# Tuning a nanobody against molybdopterin-guanine dinucleotide biosynthesis protein A

The starting design was a nanobody (VHH) modelled against the strands and loops of bacterial molybdopterin-guanine dinucleotide biosynthesis protein A.

Target sequence: MFLIDVVGVRHVQGHQLELKFADGLCAEVDMDKVIKRYSGVFLPLKDDAYFAQVRVDPELGTITWPNGADVCPDVLYSFASGRPIVVNGERVLN

Starting nanobody: QGQLVESGGGLVQPGGSLRLSCADAGDGFSLHKLAWYRQAPGKERELVARISKDGSTNYADFVKGRFTISRDNAKSTLYLQMNSLKPEDTAMYYCARFVEISGYDVNIYWGQGTRVTVSA

This is the structural model for those sequences.
Amino acid sequence: MFLIDVVGVRHVQGHQLELKFADGLCAEVDMDKVIKRYSGVFLPLKDDAYFAQVRVDPELGTITWPNGADVCPDVLYSFASGRPIVVNGERVLN
Amino acid sequence: QGQLVESGGGLVQPGGSLRLSCADAGDGFSLHKLAWYRQAPGKERELVARISKDGSTNYADFVKGRFTISRDNAKSTLYLQMNSLKPEDTAMYYCARFVEISGYDVNIYWGQGTRVTVSA
């Protein structure tokens, strides 16, 4: 568990976002790797114009879209840093 | 923006307690999410606890009910009550204020830190 806030976002192109984290990490993240299935609240993100409306929510400490879709900041940090998420001794992501 | 000044750190035995304070001289204290972070020698800075502007709290897993974050908006002061301290809690403790600059960017204002040392 990293629990490091997202403090910046910039839409690069397509489904690529540049994310800045509270510890100073800044990296591009491919949201197609993060969002495996564009369904439910993520379905509108298939549309490039809607995807580009991403914002940082300082209270949640992560990125959000106007319909309330968000992504766990630990998941984003794992993709941005390349560090694995481990739960109960088992690698569960990256 | 104003300065954040931590106090209340010190040397304590395992099992002891400390209360950290963070005085915020800046305007708009009540409008911002606040947090305590810590950094032990040779380690990365990590979240300890955060408190939203509406008073909702979140704690890192290692806290396990031992610490309590609170805020007093009238005094523009953030607190961390630390109980059942362990040697692994030894670190510099920093308060942080999260200020939305835009919908895309949040500034973090850090204090200078207060040292907590837990040793037998």

Residues are numbered sequentially along each chain, not by an antibody scheme. The nanobody's third binding loop, CDR3, made backbone-to-backbone hydrogen bonds from G103, Y104 and V106 to target V56, V9 and V7, respectively. Its side chains, including F98, V106 and I108, covered a patch around target V7. K33 in CDR1 and R50 in CDR2 formed salt bridges with target D5, while framework residue L47 rested on target L3.

All structures and binding outcomes here are in silico predictions, reflecting a model's assessment of the interface. Each candidate was made from the best design so far, the template, and compared with it.

## 1. V106->L

V106->L in CDR3 was strongly disfavored by the calculation. Valine had nestled against target V7 and P58 while bonding to the V7 backbone, but leucine left the nanobody without a reliable pose. Valine branches at its beta carbon, next to the main chain, which may help hold the extended shape that backbone pairing needs.

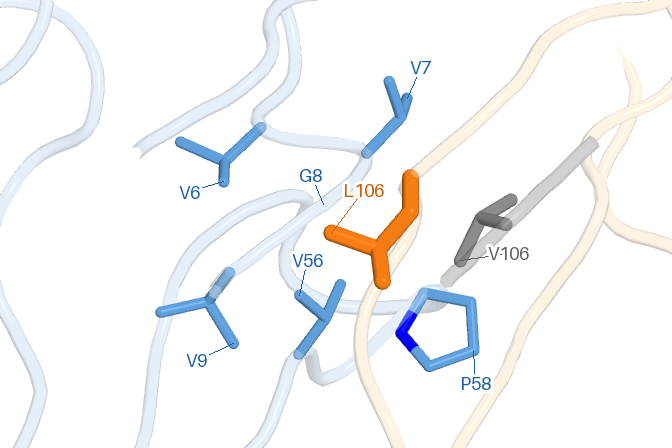
V106->L overlaid on the template's pose, with the old side chain gray, the new one orange, and target residues including V7 and P58 blue. The close-ups each come from a single predicted structure, whose polar contacts are dashed; the text follows the consensus of the predictions, so the two can differ.

## 2. D105->M

With D105->M in CDR3, the nanobody was predicted to bind far worse. Aspartate had only grazed target V7 and G8, yet the methionine variant could not be placed with confidence. Such faint contacts do not explain so large a loss.

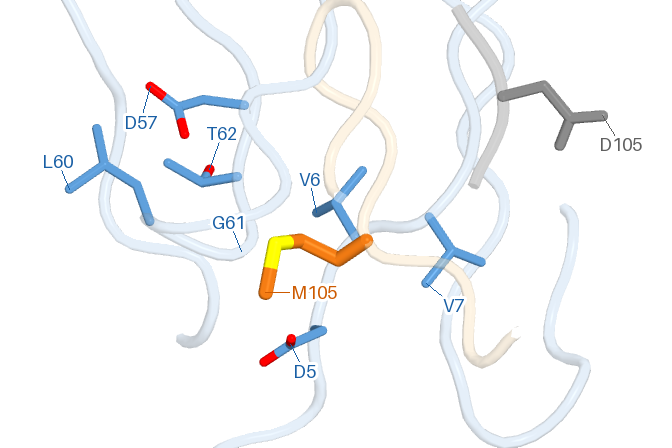
D105->M overlaid on the template's pose, with target residues including D5, V7 and L60.

## 3. S52->T

The CDR2 mutation S52->T outperformed the template in silico. Serine had hardly reached target E59, whereas threonine sat against it. The added methyl group probably filled a little space while preserving the hydroxyl. This candidate became the template.

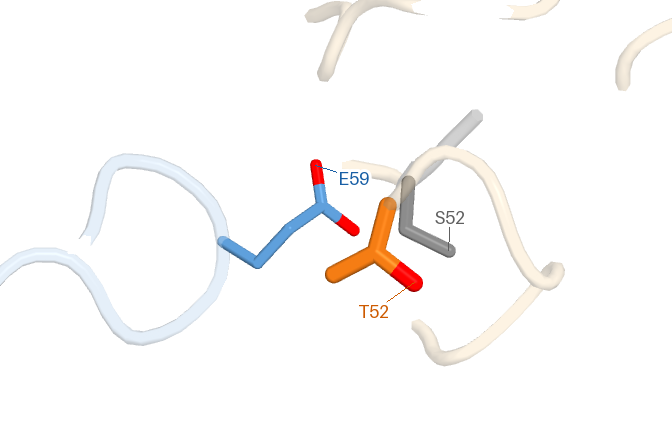
S52->T beside target E59.

## 4. H32->L + E100->D

Pairing H32->L in CDR1 with E100->D in CDR3 underperformed badly in silico. H32 had brushed target E59, E100 had leaned on target P58, and no dependable pose remained after the change. The shorter aspartate may have lost its reach to that proline, but either mutation could be responsible.

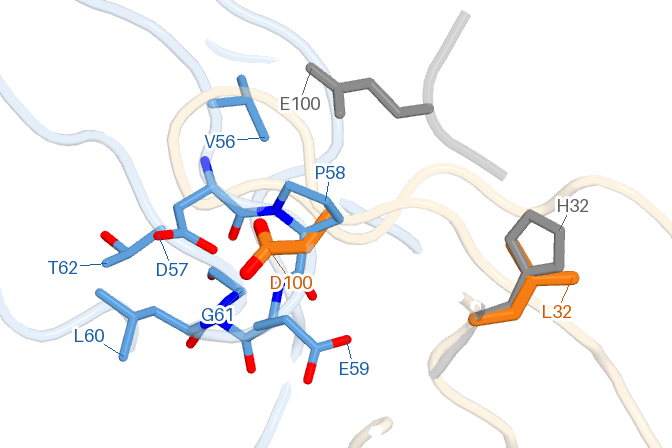
H32->L + E100->D overlaid on the template's pose, with target residues including P58 and E59.

## 5. F98->W + E100->V

The calculation heavily disfavored F98->W + E100->V, both in CDR3. In the template, F98 lay against target D5 and E100 against target P58, while the variant had no convincing placement. A bulkier ring could have crowded the interface, though its effect cannot be separated from the valine's.

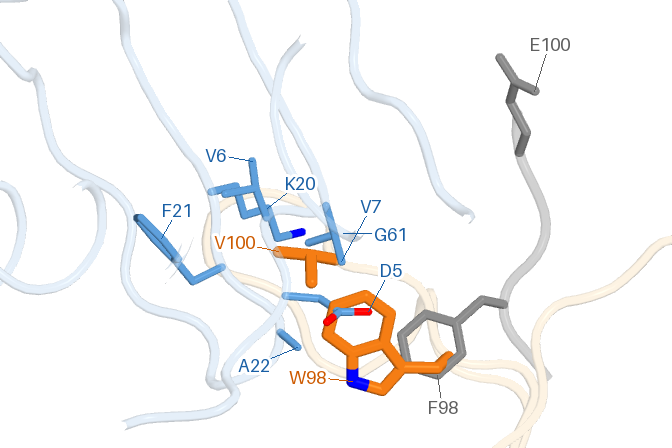
F98->W + E100->V overlaid on the template's pose, with target residues including D5, V7 and A22.

## 6. T52->I + Y104->Q + D105->R

This candidate combined T52->I + Y104->Q + D105->R across CDR2 and CDR3, and was predicted to bind much worse. T52 had touched target E59, Y104 had paired its backbone with target V9, and D105 had skimmed target V7 and G8. Removing a hydroxyl, losing an aromatic ring and reversing a charge together left the pose uncertain, with no single cause identifiable.

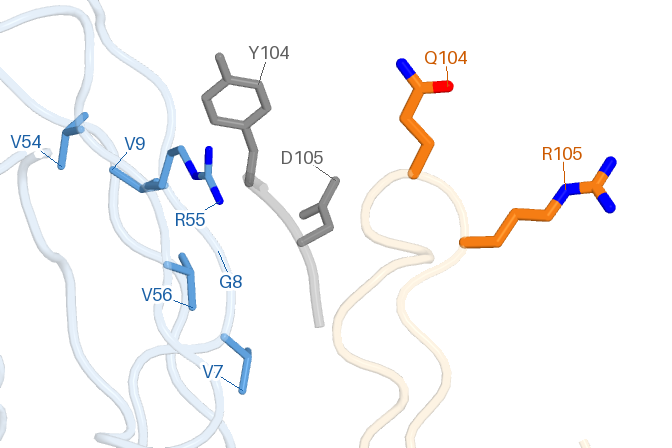
Y104->Q + D105->R overlaid on the template's pose, with target residues including G8, V9 and R55.

## 7. K53->Y

K53->Y in CDR2 underperformed by a wide margin in silico. Lysine had rested on target E59 and hydrogen-bonded to it through its own backbone. Tyrosine gave no trustworthy pose, perhaps because a flexible, positive side chain suits this acidic spot better than a stiff ring.

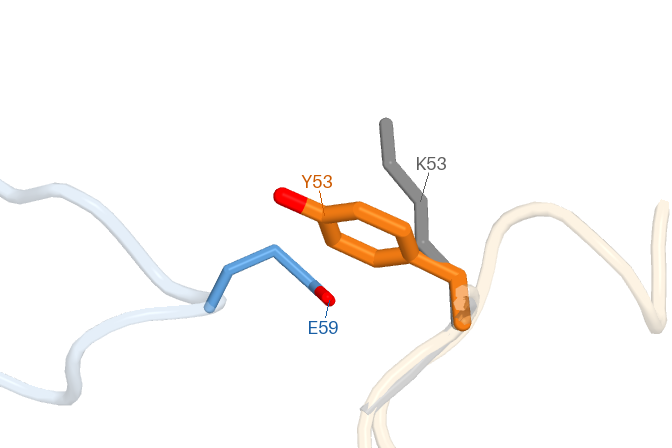
K53->Y overlaid on the template's pose, beside target E59.

## 8. V106->M

Back in CDR3, V106->M was sharply disfavored by the calculation. Valine's fit against target V7 and P58 gave way to an unreliable placement. Methionine, like leucine, is hydrophobic but lacks beta branching, suggesting that greasiness alone was not enough here.

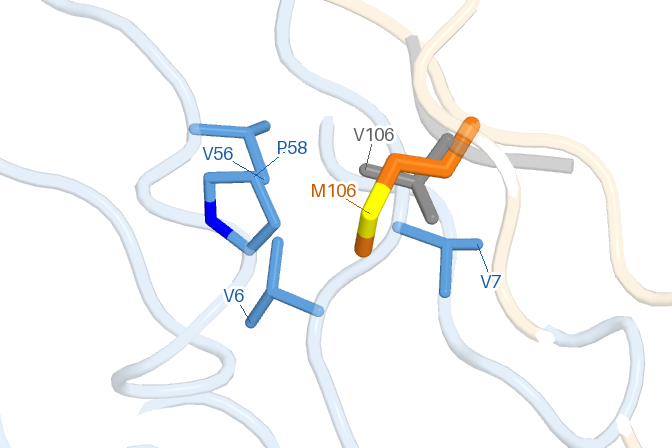
V106->M with target V6, V7, V56 and P58.

## 9. V106->I

V106->I left predicted binding about the same. Isoleucine preserved the backbone bond to target V7 and the packing against V7 and P58, and also reached target V56. Its tolerance supports the beta-branching explanation, but the extra contact brought no clear gain, so the template kept valine.

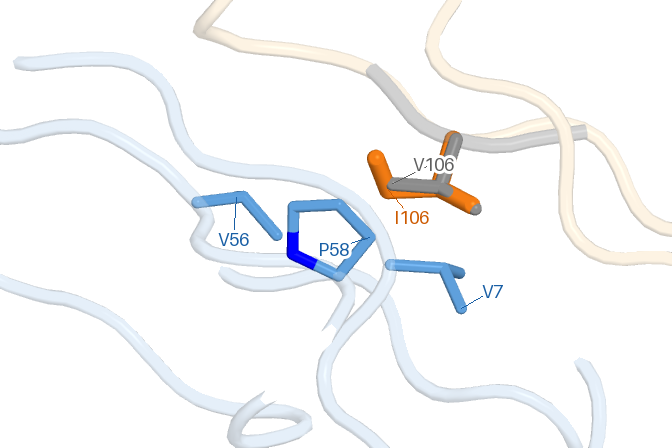
V106->I with target V7, V56 and P58.

## 10. G103->W

The CDR3 mutation G103->W performed on a par with the template in silico. Tryptophan retained glycine's backbone bond to target V56 and added packing against target R55. There was apparently room for a large side chain but little reward for this one, and it was not kept.

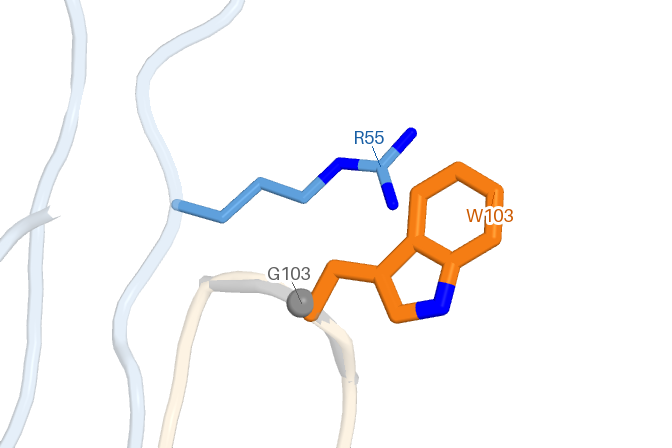
G103->W beside target R55.

## 11. E100->P

E100->P in CDR3 was favored by the calculation. Both residues lay against target P58, so the contacts alone do not explain the gain. Proline may have stiffened the loop, or helped by removing a negative charge near an acidic stretch of the target. It joined T52 in the template.

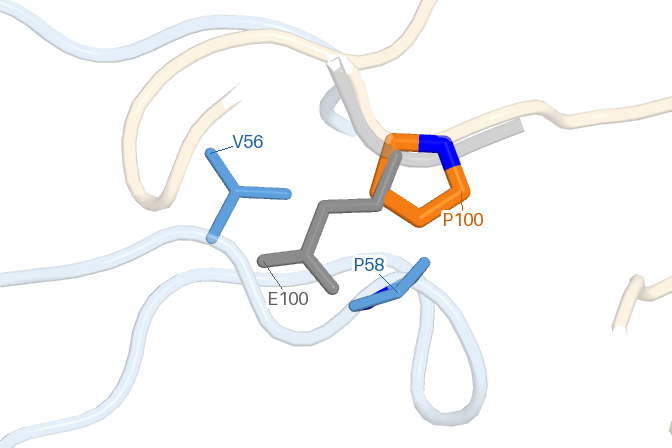
E100->P with target V56 and P58.

## 12. K33->H

The nanobody carrying K33->H in CDR1 was predicted to bind far worse. Lysine had supplied a salt bridge to target D5 and a hydrogen bond to the backbone of target P58, and without it no credible pose emerged. Histidine is shorter and mostly uncharged, so it probably could not do both jobs.

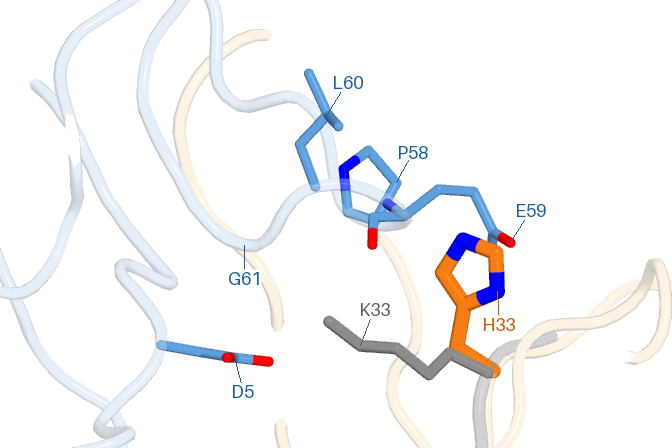
K33->H overlaid on the template's pose, with target residues including D5, P58 and E59.

## 13. R50->A

The calculation was roughly indifferent to R50->A in CDR2. Alanine gave up the salt bridge to target D5 and made no lasting contact, while binder D61 gained one with target M1. Either that compensated, or this bridge mattered less than the one from K33. The template retained arginine.

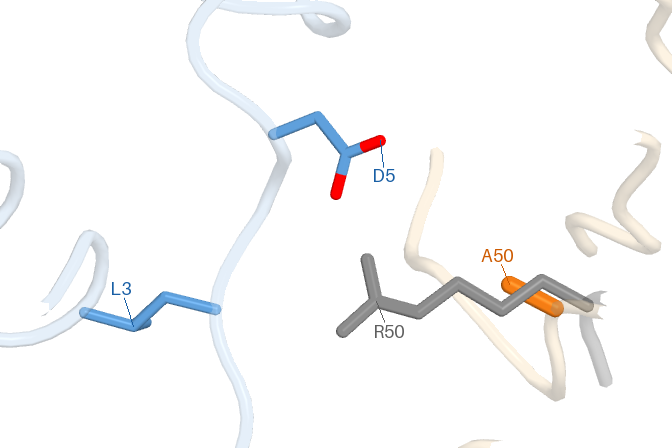
R50->A with target L3 and D5.

## 14. G103->P + D105->Y + N107->D

Together, the CDR3 mutations G103->P + D105->Y + N107->D were predicted to bind better. P103 kept the backbone bond to target V56 and added packing against target R55. Y105 settled onto target G8, which aspartate had only brushed, while binder position 107 made no persistent contact before or after.

Glycine leaves exposed backbone that an aromatic ring can cover, and proline may have steadied the loop, but neither effect was isolated. All three mutations were carried forward.

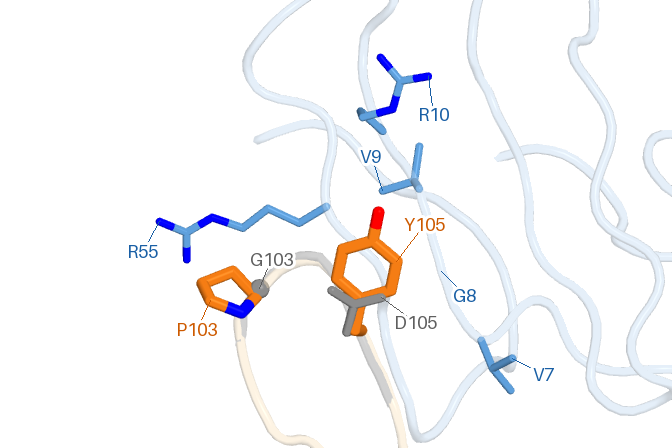
G103->P + D105->Y with target residues including G8, V9 and R55.

## 15. S56->I

S56->I in CDR2 made no appreciable difference in silico. Neither side chain engaged the target consistently, so the added hydrophobic surface presumably had nothing to cover. The template stayed as it was.

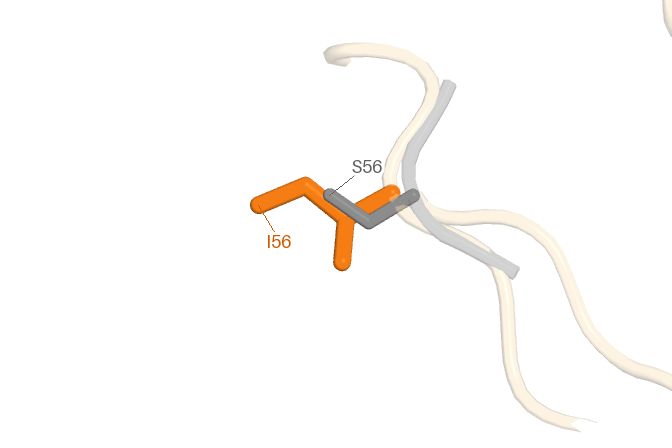
S56->I, with no target residue close enough to be drawn.

## 16. T52->N + P100->Y + Y105->V

T52->N + P100->Y + Y105->V, spanning CDR2 and CDR3, greatly underperformed in silico. The replaced residues had rested on target E59, P58 and G8, respectively, and the variant could not be positioned reliably. Disturbing all three contacts may have been too much, though each mutation's share is unknown.

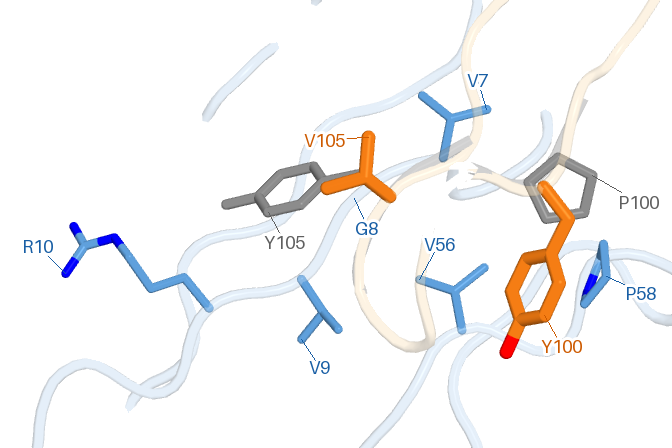
P100->Y + Y105->V with target residues including G8, V56 and P58.

## 17. L31->D + D54->S

The calculation favored L31->D + D54->S, in CDR1 and CDR2. Binder position 31 had no stable target contact in either form. D54 had scarcely met target E59, but S54 hydrogen-bonded to it through both backbone and side chain, and binder T52 gained a hydrogen bond to it too.

Replacing an acid with a hydroxyl plausibly relieved repulsion, although a contribution from D31 cannot be excluded. Both mutations were kept.

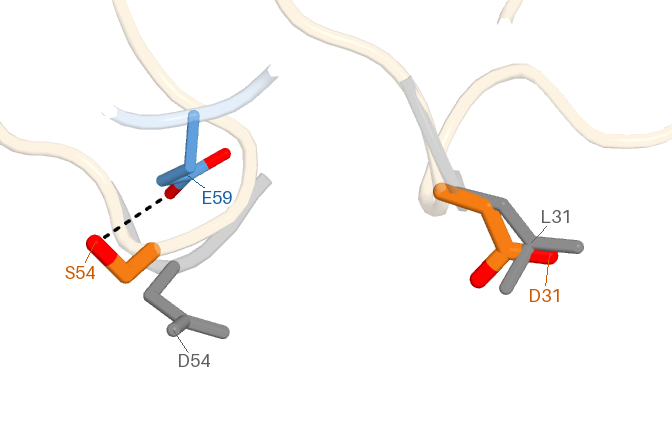
L31->D + D54->S with target E59.

## The final design and what the target wants

Candidate 17 was the best overall, carrying L31->D + S52->T + D54->S + E100->P + G103->P + D105->Y + N107->D. It was predicted to bind far better than the starting design, with a confidently modelled interface.

Final nanobody: QGQLVESGGGLVQPGGSLRLSCADAGDGFSDHKLAWYRQAPGKERELVARITKSGSTNYADFVKGRFTISRDNAKSTLYLQMNSLKPEDTAMYYCARFVPISPYYVDIYWGQGTRVTVSA

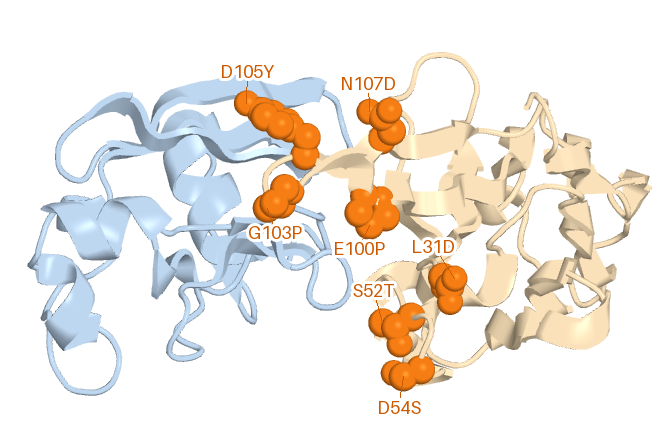
The final complex, with the target pale blue, the binder pale orange and side chains that differ from the start as orange spheres.

The predictions favored a CDR3 whose backbone paired with target V7, V9 and V56, supported by packing from F98, Y104 and I108. Binder position 106 called for a beta-branched hydrophobic residue, valine or isoleucine. Proline at 100 helped on its own, while proline at 103 and tyrosine at 105 were favored as part of a group.

Around the target's acidic residues, the calculation preferred positive charges and small hydrogen-bond donors. That meant lysine at binder position 33 facing target D5, and threonine, lysine and serine at 52 to 54 around target E59, with the serine tested only in a pair. The salt bridge from binder R50 appeared dispensable.

By these predictions, the binder substitutions to avoid are leucine or methionine at 106, methionine at 105, histidine at 33 and tyrosine at 53. Extra bulk was not rewarded simply for adding a contact, and the shape and charge of a side chain seemed to matter more.